# Nanobody variants against a DUF596 domain-containing protein

A proline, flanked by leucine and glycine in a loop near the end of the chain, marks the binding site on this DUF596 domain-containing protein from Enterobacterales. The binder is a 121-residue nanobody. All structures and binding effects described here come from computation, and none has been measured in a laboratory.

Target sequence: MLTNEEYKEITGAAELQALDSLWAYSIPDNRSPENFSFSERKEVFFYLLEKLLQEGRIRLAKNGVFLEGKLKEQVEMLRSRFPKNEIEMNDGAWFFYDRCPGGAVWFLPGRPPEWT

Starting nanobody: QVQLVESGGGLVQAGGSLRLSCAASGFTNTISAMAWYRQAPGKEREWVAAINVLSGDTRYADSVKGRFTISRDNAKNTVYLQMNSLKPEDTAVYYCNVWEIDEYVEIYQYWGQGTQVTVSA

This is the structural model for those sequences.
């Protein structure tokens, strides 16, 4: 999927930002955008999201309330509601719609949580 | 039972070095981050350095950047703080801080009891 170096570069660039930024970075630099489908980008996005959650760097929240359930259940909730194509994704705006079940809250030692 | 055991503090002259250790045990979930904080007399506790356990990423407060190095033993839940070019203003009690994440993505923090570092002029 991604090398450890690619993972660090992408998640470093997305740190402290909303999930639409993570989506924007879900095309590795060594891939041509015209040869990288929406479905392939979606799998990169969920790979990154799951790892960030596993690492405790983010939690998912909506309207000030953290999502409940185990990590895999939270990821599945987002995946099951995810846009089917770029039109529905609306250039990342979908992450701010009511239909999106959660946005990112970043957790770093030495800082208060960053609500996006 | 969760235990954090700091060691390596002491008295050192300005310009000297110390290495702090914190051994973490008793966790049932994943340790996701480890950090050092310090508190000087009459001041609030302040963050010094952190390491993300899984990625290896490190972060430092501006006041210690270039002088202190945080590292972790790959085989153990032990974090180190190498403190070089010590200054009297580094005098403080240093606390180990450990983050544990459970399967519900809930983050729990733990604190050691602290180790005294005194840097004489």
């Amino acid at each position: 999927m991604l090398t450890n170096e690619e993972y660090k570069e992408i998640t470093g660039a997305a740190e402290l930002q909303a999930l639409d930024s993570l989506w924007a970075y879900s095309i590795p630099d060594n891939r041509s955008p015209e040869n990288f489908s929406f479905s392939e980008r979606k799998e990169v996005f969920f790979y990154l999201l799951e790892k960030l959650l596993q690492e405790g760097r983010i939690r998912l929240a909506k309207n000030g309330v953290f999502l409940e359930g185990k990590l895999k259940e939270q990821v599945e909730m987002l995946r099951s509601r995810f846009p089917k194509n770029e039109i529905e994704m609306n250039d990342g705006a979908w992450f701010f719609y009511d239909r999106c079940p959660g946005g990112a809250v970043w957790f770093l030692p030495g800082r208060p949580p960053e609500w996006t | 039972q969760v235990q954090l055991v700091e060691s390596g503090g002491g008295l050192v002259q300005a310009g000297g070095s110390l290495r702090l250790s914190c051994a973490a045990s008793g966790f049932t979930n994943t340790i996701s981050a480890m950090a050092w904080y310090r508190q000087a007399p009459g001041k609030e506790r302040e963050w010094v350095a952190a390491i993300n356990v899984l990625s290896g990423d490190t972060r430092y407060a501006d006041s210690v950047k270039g002088r202190f190095t945080i590292s972790r033993d790959n085989a153990k839940n032990t974090v180190y703080l190498q403190m070089n070019s010590l200054k009297p203003e580094d005098t403080a009690v240093y606390y180990c801080n450990v983050w544990e994440i459970d399967e519900y993505v809930e983050i729990y923090q733990y604190w050691g009891q602290g180790t005294q570092v005194t840097v004489s002029a």

Residues are numbered sequentially along each chain, without an antibody numbering scheme. Initially, the nanobody's framework and its CDR2 and CDR3 binding loops surround the target loop from Phe107 to Gly110. CDR2 also meets target Glu55, while CDR3 extends to target Leu53 and Leu71.

Every swap is in the nanobody. Each variant is built from and compared with the reference, the best design so far.

## Alanine 33 to lysine, tyrosine 104 to threonine, isoleucine 107 to valine

Ala33 in CDR1 grazes target Pro109. In CDR3, Tyr104 lies against target Gly69 and Lys70, and Ile107 against target Gly56 and Phe107. The combination is predicted to be very harmful, and no reliable binding arrangement emerges. Crowding by lysine or lost surface in CDR3 could be responsible.

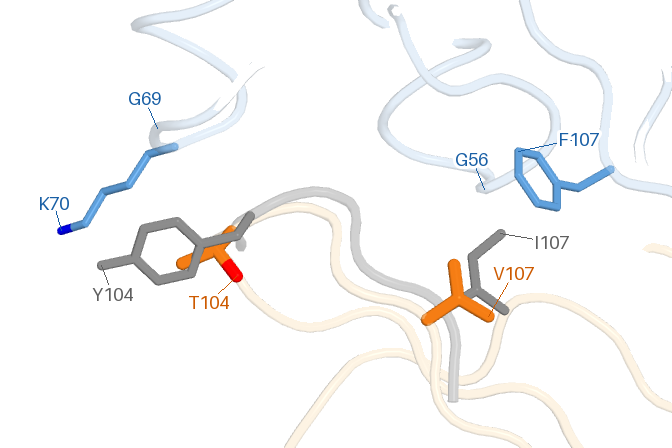
Tyrosine 104 to threonine and isoleucine 107 to valine, overlaid on the reference pose near target Gly56, Gly69, Lys70 and Phe107, with old side chains gray, new ones orange and target residues blue. Here and below, any dashes link polar atoms that lie close in one sampled model; the description keeps to bonds found in a majority of the models.

## Threonine 58 to isoleucine

Thr58 in CDR2 has no persistent contact with the target. Predicted binding is improved, and this variant becomes the reference.

Ile58 also stays clear of the target, so the effect is presumably indirect. Nanobody Asn52 gains a hydrogen bond to the backbone of target Glu55, Ser55 settles against that glutamate, and Tyr37 against target Gly110. Ser55 loses its backbone hydrogen bond to target Lys8, and Ile101 loosens from target Gly56.

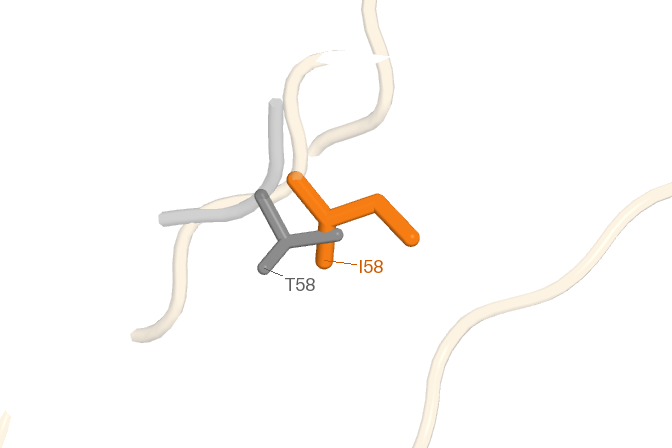
Threonine 58 to isoleucine, with no target residue near enough to draw.

## Serine 55 to lysine, isoleucine 107 to serine

Ser55 rests on target Glu55, and Ile107 now touches target Gly56, Arg59 and Phe107. This pair comes out far behind in the prediction, without a dependable pose. Lysine might pair with the glutamate, but target Arg57 is also close, and serine gives up a hydrophobic contact. Either swap could be the cause.

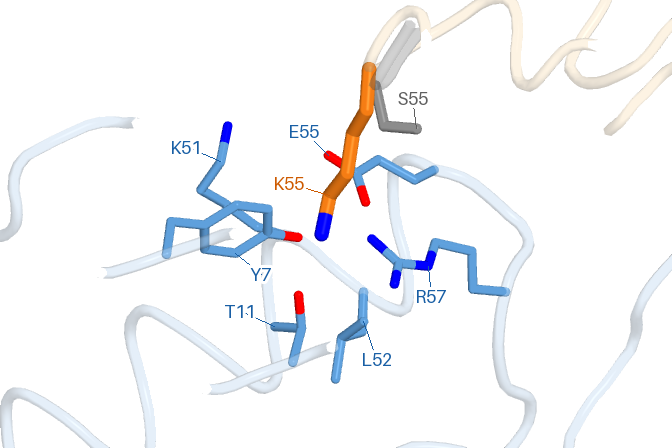
Serine 55 to lysine, overlaid on the reference pose near target Tyr7, Glu55 and Arg57.

## Serine 55 to aspartate

The same serine beside target Glu55 now changes alone. The swap is predicted to impair binding.

Asp55 forms a salt bridge with target Arg57 and contacts target Lys8, including through a backbone hydrogen bond. However, its negative charge sits near target Glu55, and nanobody Asn52 loses its bond to that residue. These costs may outweigh the salt bridge.

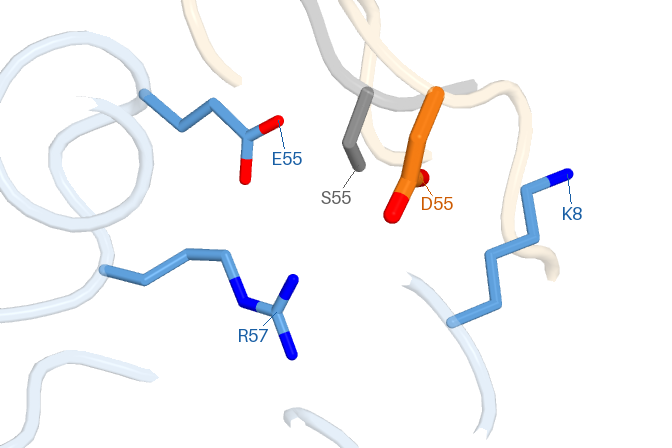
Serine 55 to aspartate, with target Lys8, Glu55 and Arg57.

## Leucine 54 to phenylalanine, serine 55 to tyrosine, tyrosine 104 to asparagine

Leu54 and Ser55 both meet target Glu55, while Tyr104 covers target Gly69 and Lys70. The variant is inferior by the score.

Both new rings touch target Glu55, Tyr55 reaches target Tyr7, and Asn104 hydrogen-bonds to the backbone of target Lys70. Yet nanobody Asn52 loses its hydrogen bond, and Val105 and Ile107 lose their contacts with target Arg59. The new contacts seem to come at the expense of the existing fit.

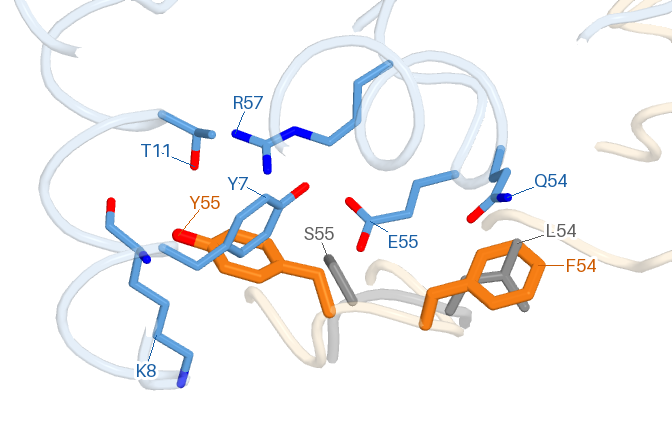
Serine 55 to tyrosine and leucine 54 to phenylalanine, with target Tyr7, Lys8 and Glu55.

## Leucine 54 to arginine, arginine 59 to tyrosine

Leu54 leans on target Glu55. Nanobody Arg59, in CDR2, forms a salt bridge with target Glu15 despite lying near the positive target Arg57. Predicted binding is sharply reduced.

Arg54 touches target Glu55 without forming a salt bridge, Tyr59 hardly reaches target Glu15, and nanobody Asn52 and Ser55 lose their hold on target Glu55. The missing charge pair is a plausible cause, though it is not tested alone.

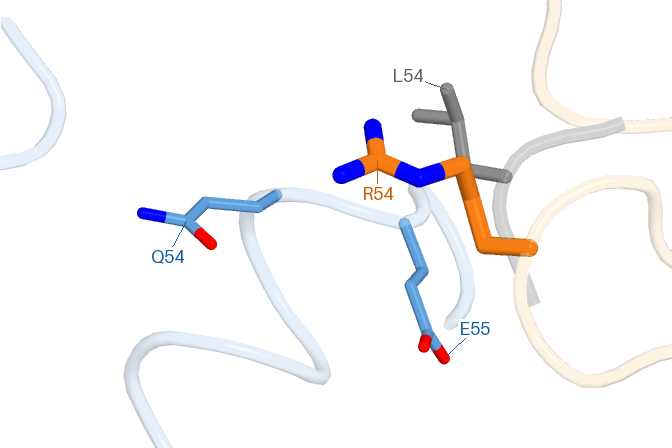
Leucine 54 to arginine, with target Gln54 and Glu55.

## Leucine 54 to isoleucine, glutamate 103 to aspartate, tyrosine 104 to phenylalanine

Leu54 contacts target Glu55, and Tyr104 target Gly69 and Lys70. Glu103 lies along target Lys70 and shares a backbone hydrogen bond with target Leu71. Together the swaps are predicted to be harmless but offer no clear gain, so the reference stands.

All these contacts persist. A bond between backbones can survive a shorter side chain, and the tyrosine hydroxyl appears dispensable.

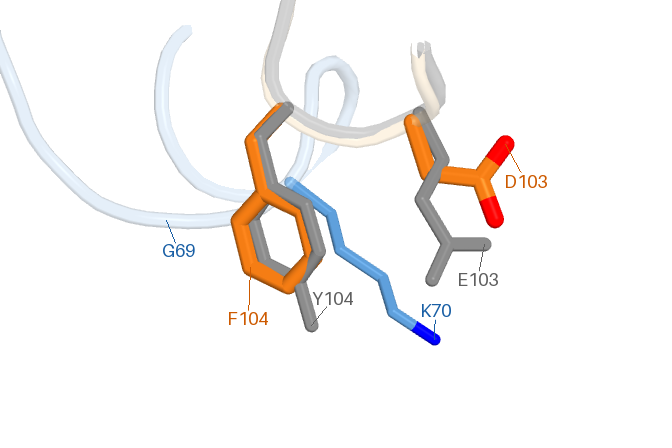
Tyrosine 104 to phenylalanine and glutamate 103 to aspartate, with target Gly69 and Lys70.

## Tyrosine 104 to aspartate, valine 105 to aspartate, isoleucine 107 to serine

Val105 nestles against target Leu53 and Leu71, and its backbone hydrogen-bonds to target Arg59. On either side, Tyr104 meets target Gly69 and Lys70, and Ile107 target Gly56, Arg59 and Phe107. The swaps are predicted to impair binding severely, leaving the pose uncertain. Charged and polar groups probably suit this partly hydrophobic surface poorly, since burying them means shedding water.

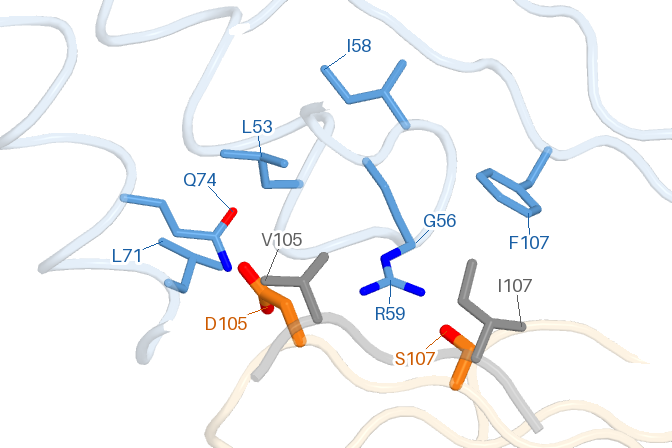
Valine 105 to aspartate and isoleucine 107 to serine, overlaid on the reference pose near target Leu53, Arg59, Leu71 and Phe107.

## Alanine 33 to valine, alanine 50 to valine

Both alanines face target Pro109, Ala33 only lightly and Ala50, in CDR2, more closely. The pair comes out behind in the prediction.

Both valines contact the proline, and the backbone of nanobody Tyr104 gains a hydrogen bond to target Gln74. The contacts do not explain the decline, although branched side chains may crowd the proline.

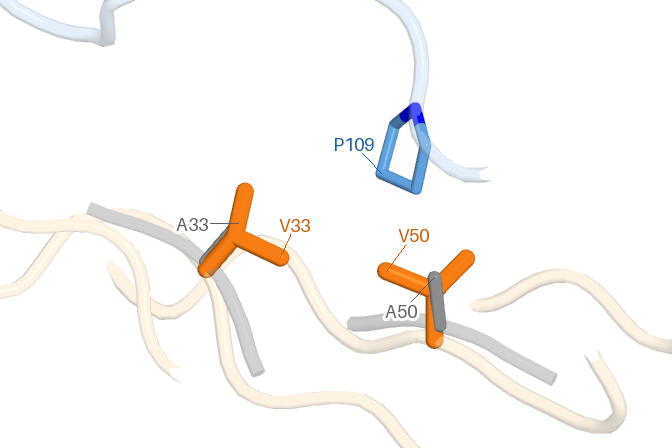
Alanine 50 to valine and alanine 33 to valine, with target Pro109.

## Tryptophan 99 to valine

Trp99 in CDR3 spans target Phe107, Leu108 and Pro109. This single swap is predicted to be very harmful, and the nanobody can no longer be placed with confidence. Valine is hydrophobic too, so the broad, flat ring is probably what this loop requires.

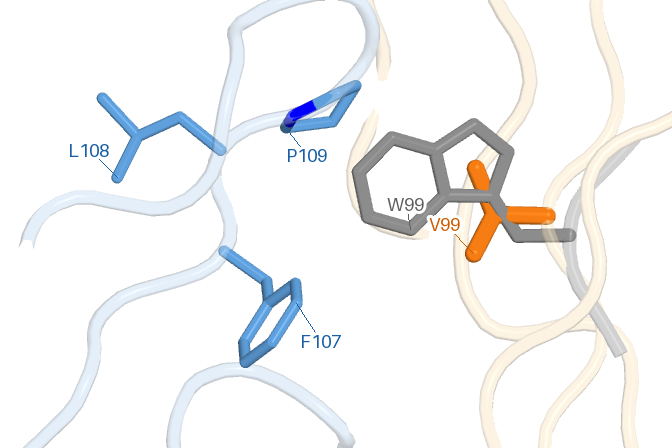
Tryptophan 99 to valine, with target Phe107, Leu108 and Pro109.

## Leucine 54 to glycine

Leu54 sits against target Glu55. Without its side chain, predicted binding is essentially unchanged, and the reference is kept.

Gly54 only brushes the glutamate. Nanobody Asn52, Ser55 and Arg59 pick up contacts with target Arg57, Lys8 and Leu108, respectively, while Tyr37, Ser55 and Ile107 give up others. The leucine apparently contributes little that cannot be recovered elsewhere.

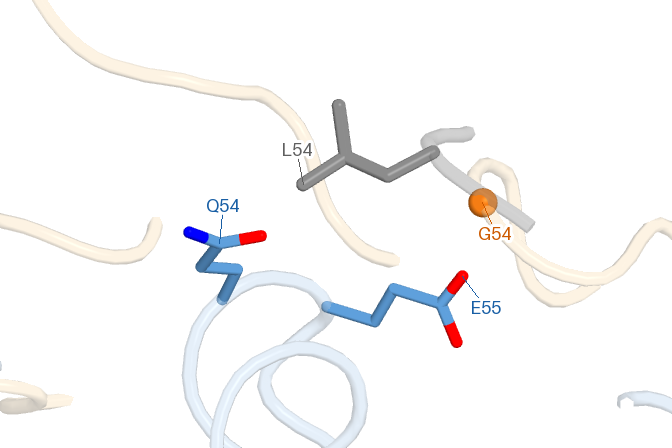
Leucine 54 to glycine, with target Gln54 and Glu55.

## Serine 32 to alanine, valine 53 to proline, isoleucine 101 to leucine

Ser32 in CDR1 skims target Glu55, and Val53 in CDR2 has no lasting contact. Ile101 in CDR3 lies loosely over target Leu53, Gln54 and Gly56. The variant is superior by the score and becomes the reference.

Leu101 fits against target Gln54 and Gly56, while Ile107 withdraws from target Gly56 and Arg59. Ala32 makes only faint contact and Pro53 no steady one. Leucine's shape may fit better, or proline may stiffen CDR2, but the contributions cannot be separated.

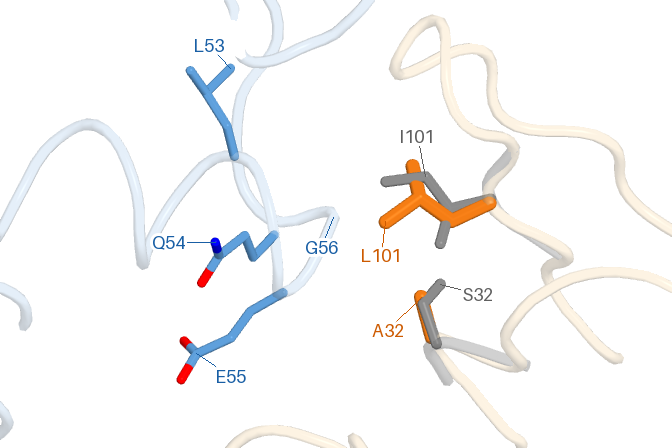
Isoleucine 101 to leucine and serine 32 to alanine, with target Leu53, Gln54, Glu55 and Gly56.

## Tyrosine 104 to asparagine, valine 105 to isoleucine, isoleucine 107 to lysine

Tyr104 touches target Gly69 and Lys70, Val105 target Leu53, Arg59 and Leu71, and Ile107 target Phe107. Predicted binding is greatly reduced, with no trustworthy model of the complex. Possible causes include the lost ring, crowding at position 105, and a positive charge near target Phe107 and Arg59.

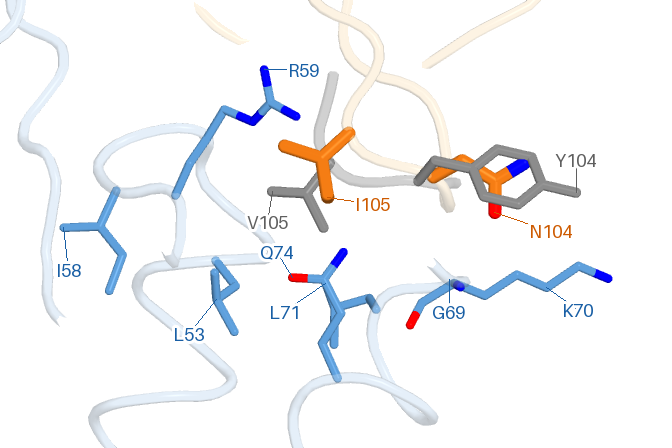
Valine 105 to isoleucine and tyrosine 104 to asparagine, overlaid on the reference pose near target Leu53, Gly69, Lys70 and Leu71.

## Arginine 59 to glutamine, leucine 101 to methionine, glutamate 106 to aspartate

Nanobody Arg59 pairs with target Glu15, Leu101 rests on target Gln54 and Gly56, and Glu106 in CDR3 just reaches target Arg59. The variant is markedly inferior by the score and finds no convincing pose. Neutral glutamine cannot form the salt bridge, which again suggests that the charge matters, though the other swaps may contribute.

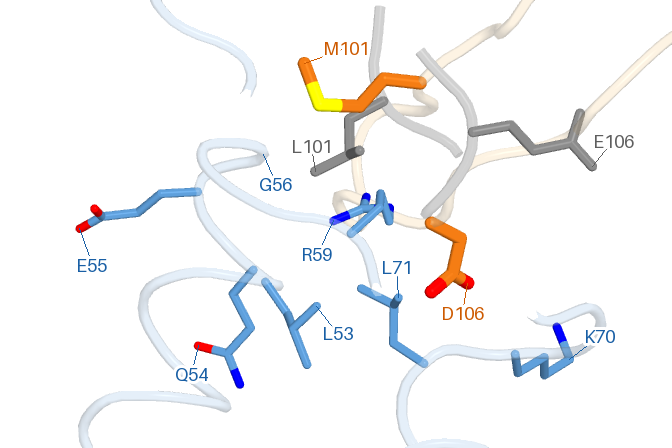
Leucine 101 to methionine and glutamate 106 to aspartate, with target Gln54, Gly56 and Arg59.

## Alanine 32 to isoleucine, isoleucine 107 to valine

Ala32 lightly touches target Glu55 and Gly56, and Ile107 lies against target Phe107. These swaps come out well behind in the prediction, a large decline.

Ile32 presses on target Glu55 and Gly56, while nanobody Ser55 loses contact with the glutamate. Val107 no longer reaches target Phe107. Added bulk in CDR1, the lost hydrophobic contact, or both could account for the result.

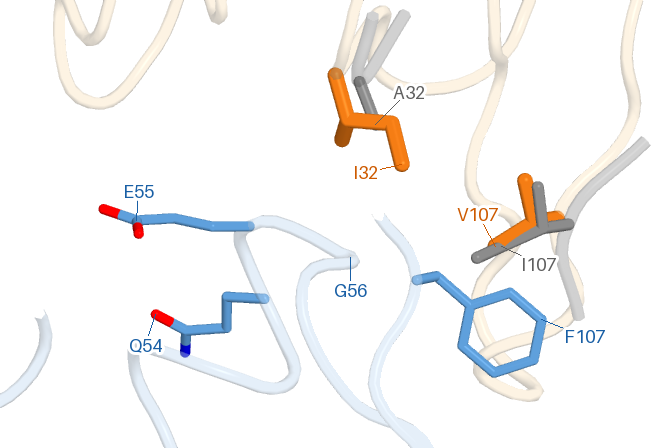
Alanine 32 to isoleucine and isoleucine 107 to valine, with target Glu55, Gly56 and Phe107.

## Asparagine 52 to arginine, glutamate 106 to arginine

Asn52 in CDR2 hydrogen-bonds to the backbone of target Glu55, and Glu106 has only marginal contact with target Arg59. The pair is predicted to be helpful and is carried forward.

Arg52 bonds to the backbones of both target Glu55 and Phe107 and lies along target Arg57. Nanobody Ser55 trades its packing against target Glu55 for contact with target Lys8 and backbone hydrogen bonds to target Asn4 and Glu55. Arg106 remains peripheral, so the long reach of Arg52 is the likelier explanation, although neither swap is tested alone.

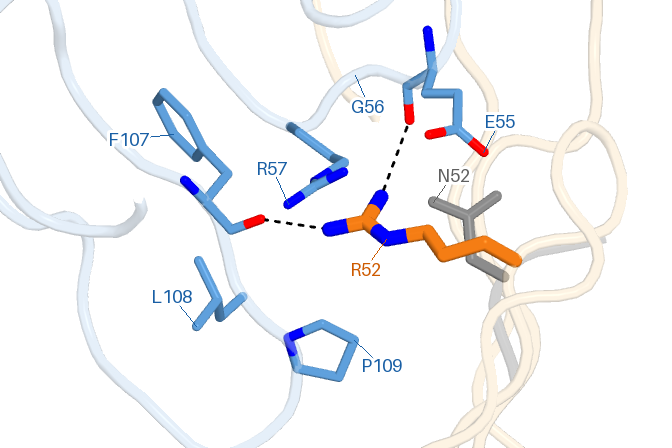
Asparagine 52 to arginine, with target Glu55, Arg57 and Phe107.

## The final design

The last variant is the best overall, with a confidently modelled interface and predicted binding far better than at the start. It carries the new residues Ala32, Arg52, Pro53, Ile58, Leu101 and Arg106.

Final nanobody: QVQLVESGGGLVQAGGSLRLSCAASGFTNTIAAMAWYRQAPGKEREWVAAIRPLSGDIRYADSVKGRFTISRDNAKNTVYLQMNSLKPEDTAVYYCNVWELDEYVRIYQYWGQGTQVTVSA

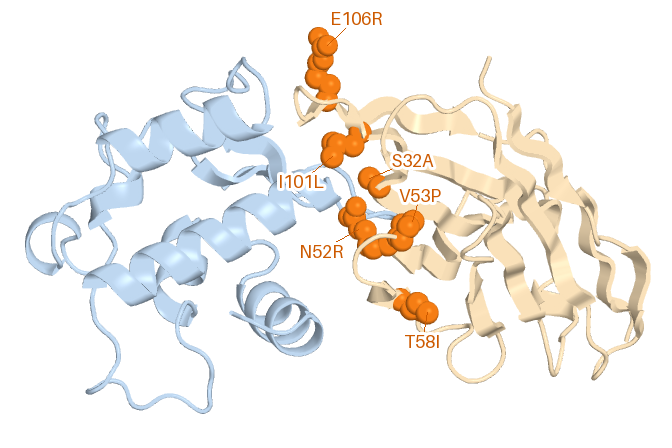
The final complex, with the target pale blue, the nanobody pale orange and side chains that differ from the start as orange spheres.

## What the target wants from a binder

The predictions favor a broad aromatic side chain against target Phe107, Leu108 and Pro109, supplied by nanobody Trp99. Framework Tyr37 and Trp47 meet the same loop, with small residues preferred at positions 33 and 50. Along CDR3, they favor leucine at 101, an aromatic ring at 104, valine at 105 against the target's leucines, and isoleucine at 107 against target Phe107.

In CDR2, the favored pattern is arginine at 52 for backbone hydrogen bonds, small neutral serine at 55, and arginine at 59 opposite target Glu15. Isoleucine at 58 appears to help indirectly, and position 54 tolerates isoleucine or glycine.

The predictions argue most directly against valine in place of Trp99 and aspartate at 55. With less certainty, because the swaps come in groups, they also disfavor removing the charge at 59, adding bulk at 32, 33 or 50, and placing small or polar side chains at 104, 105 and 107.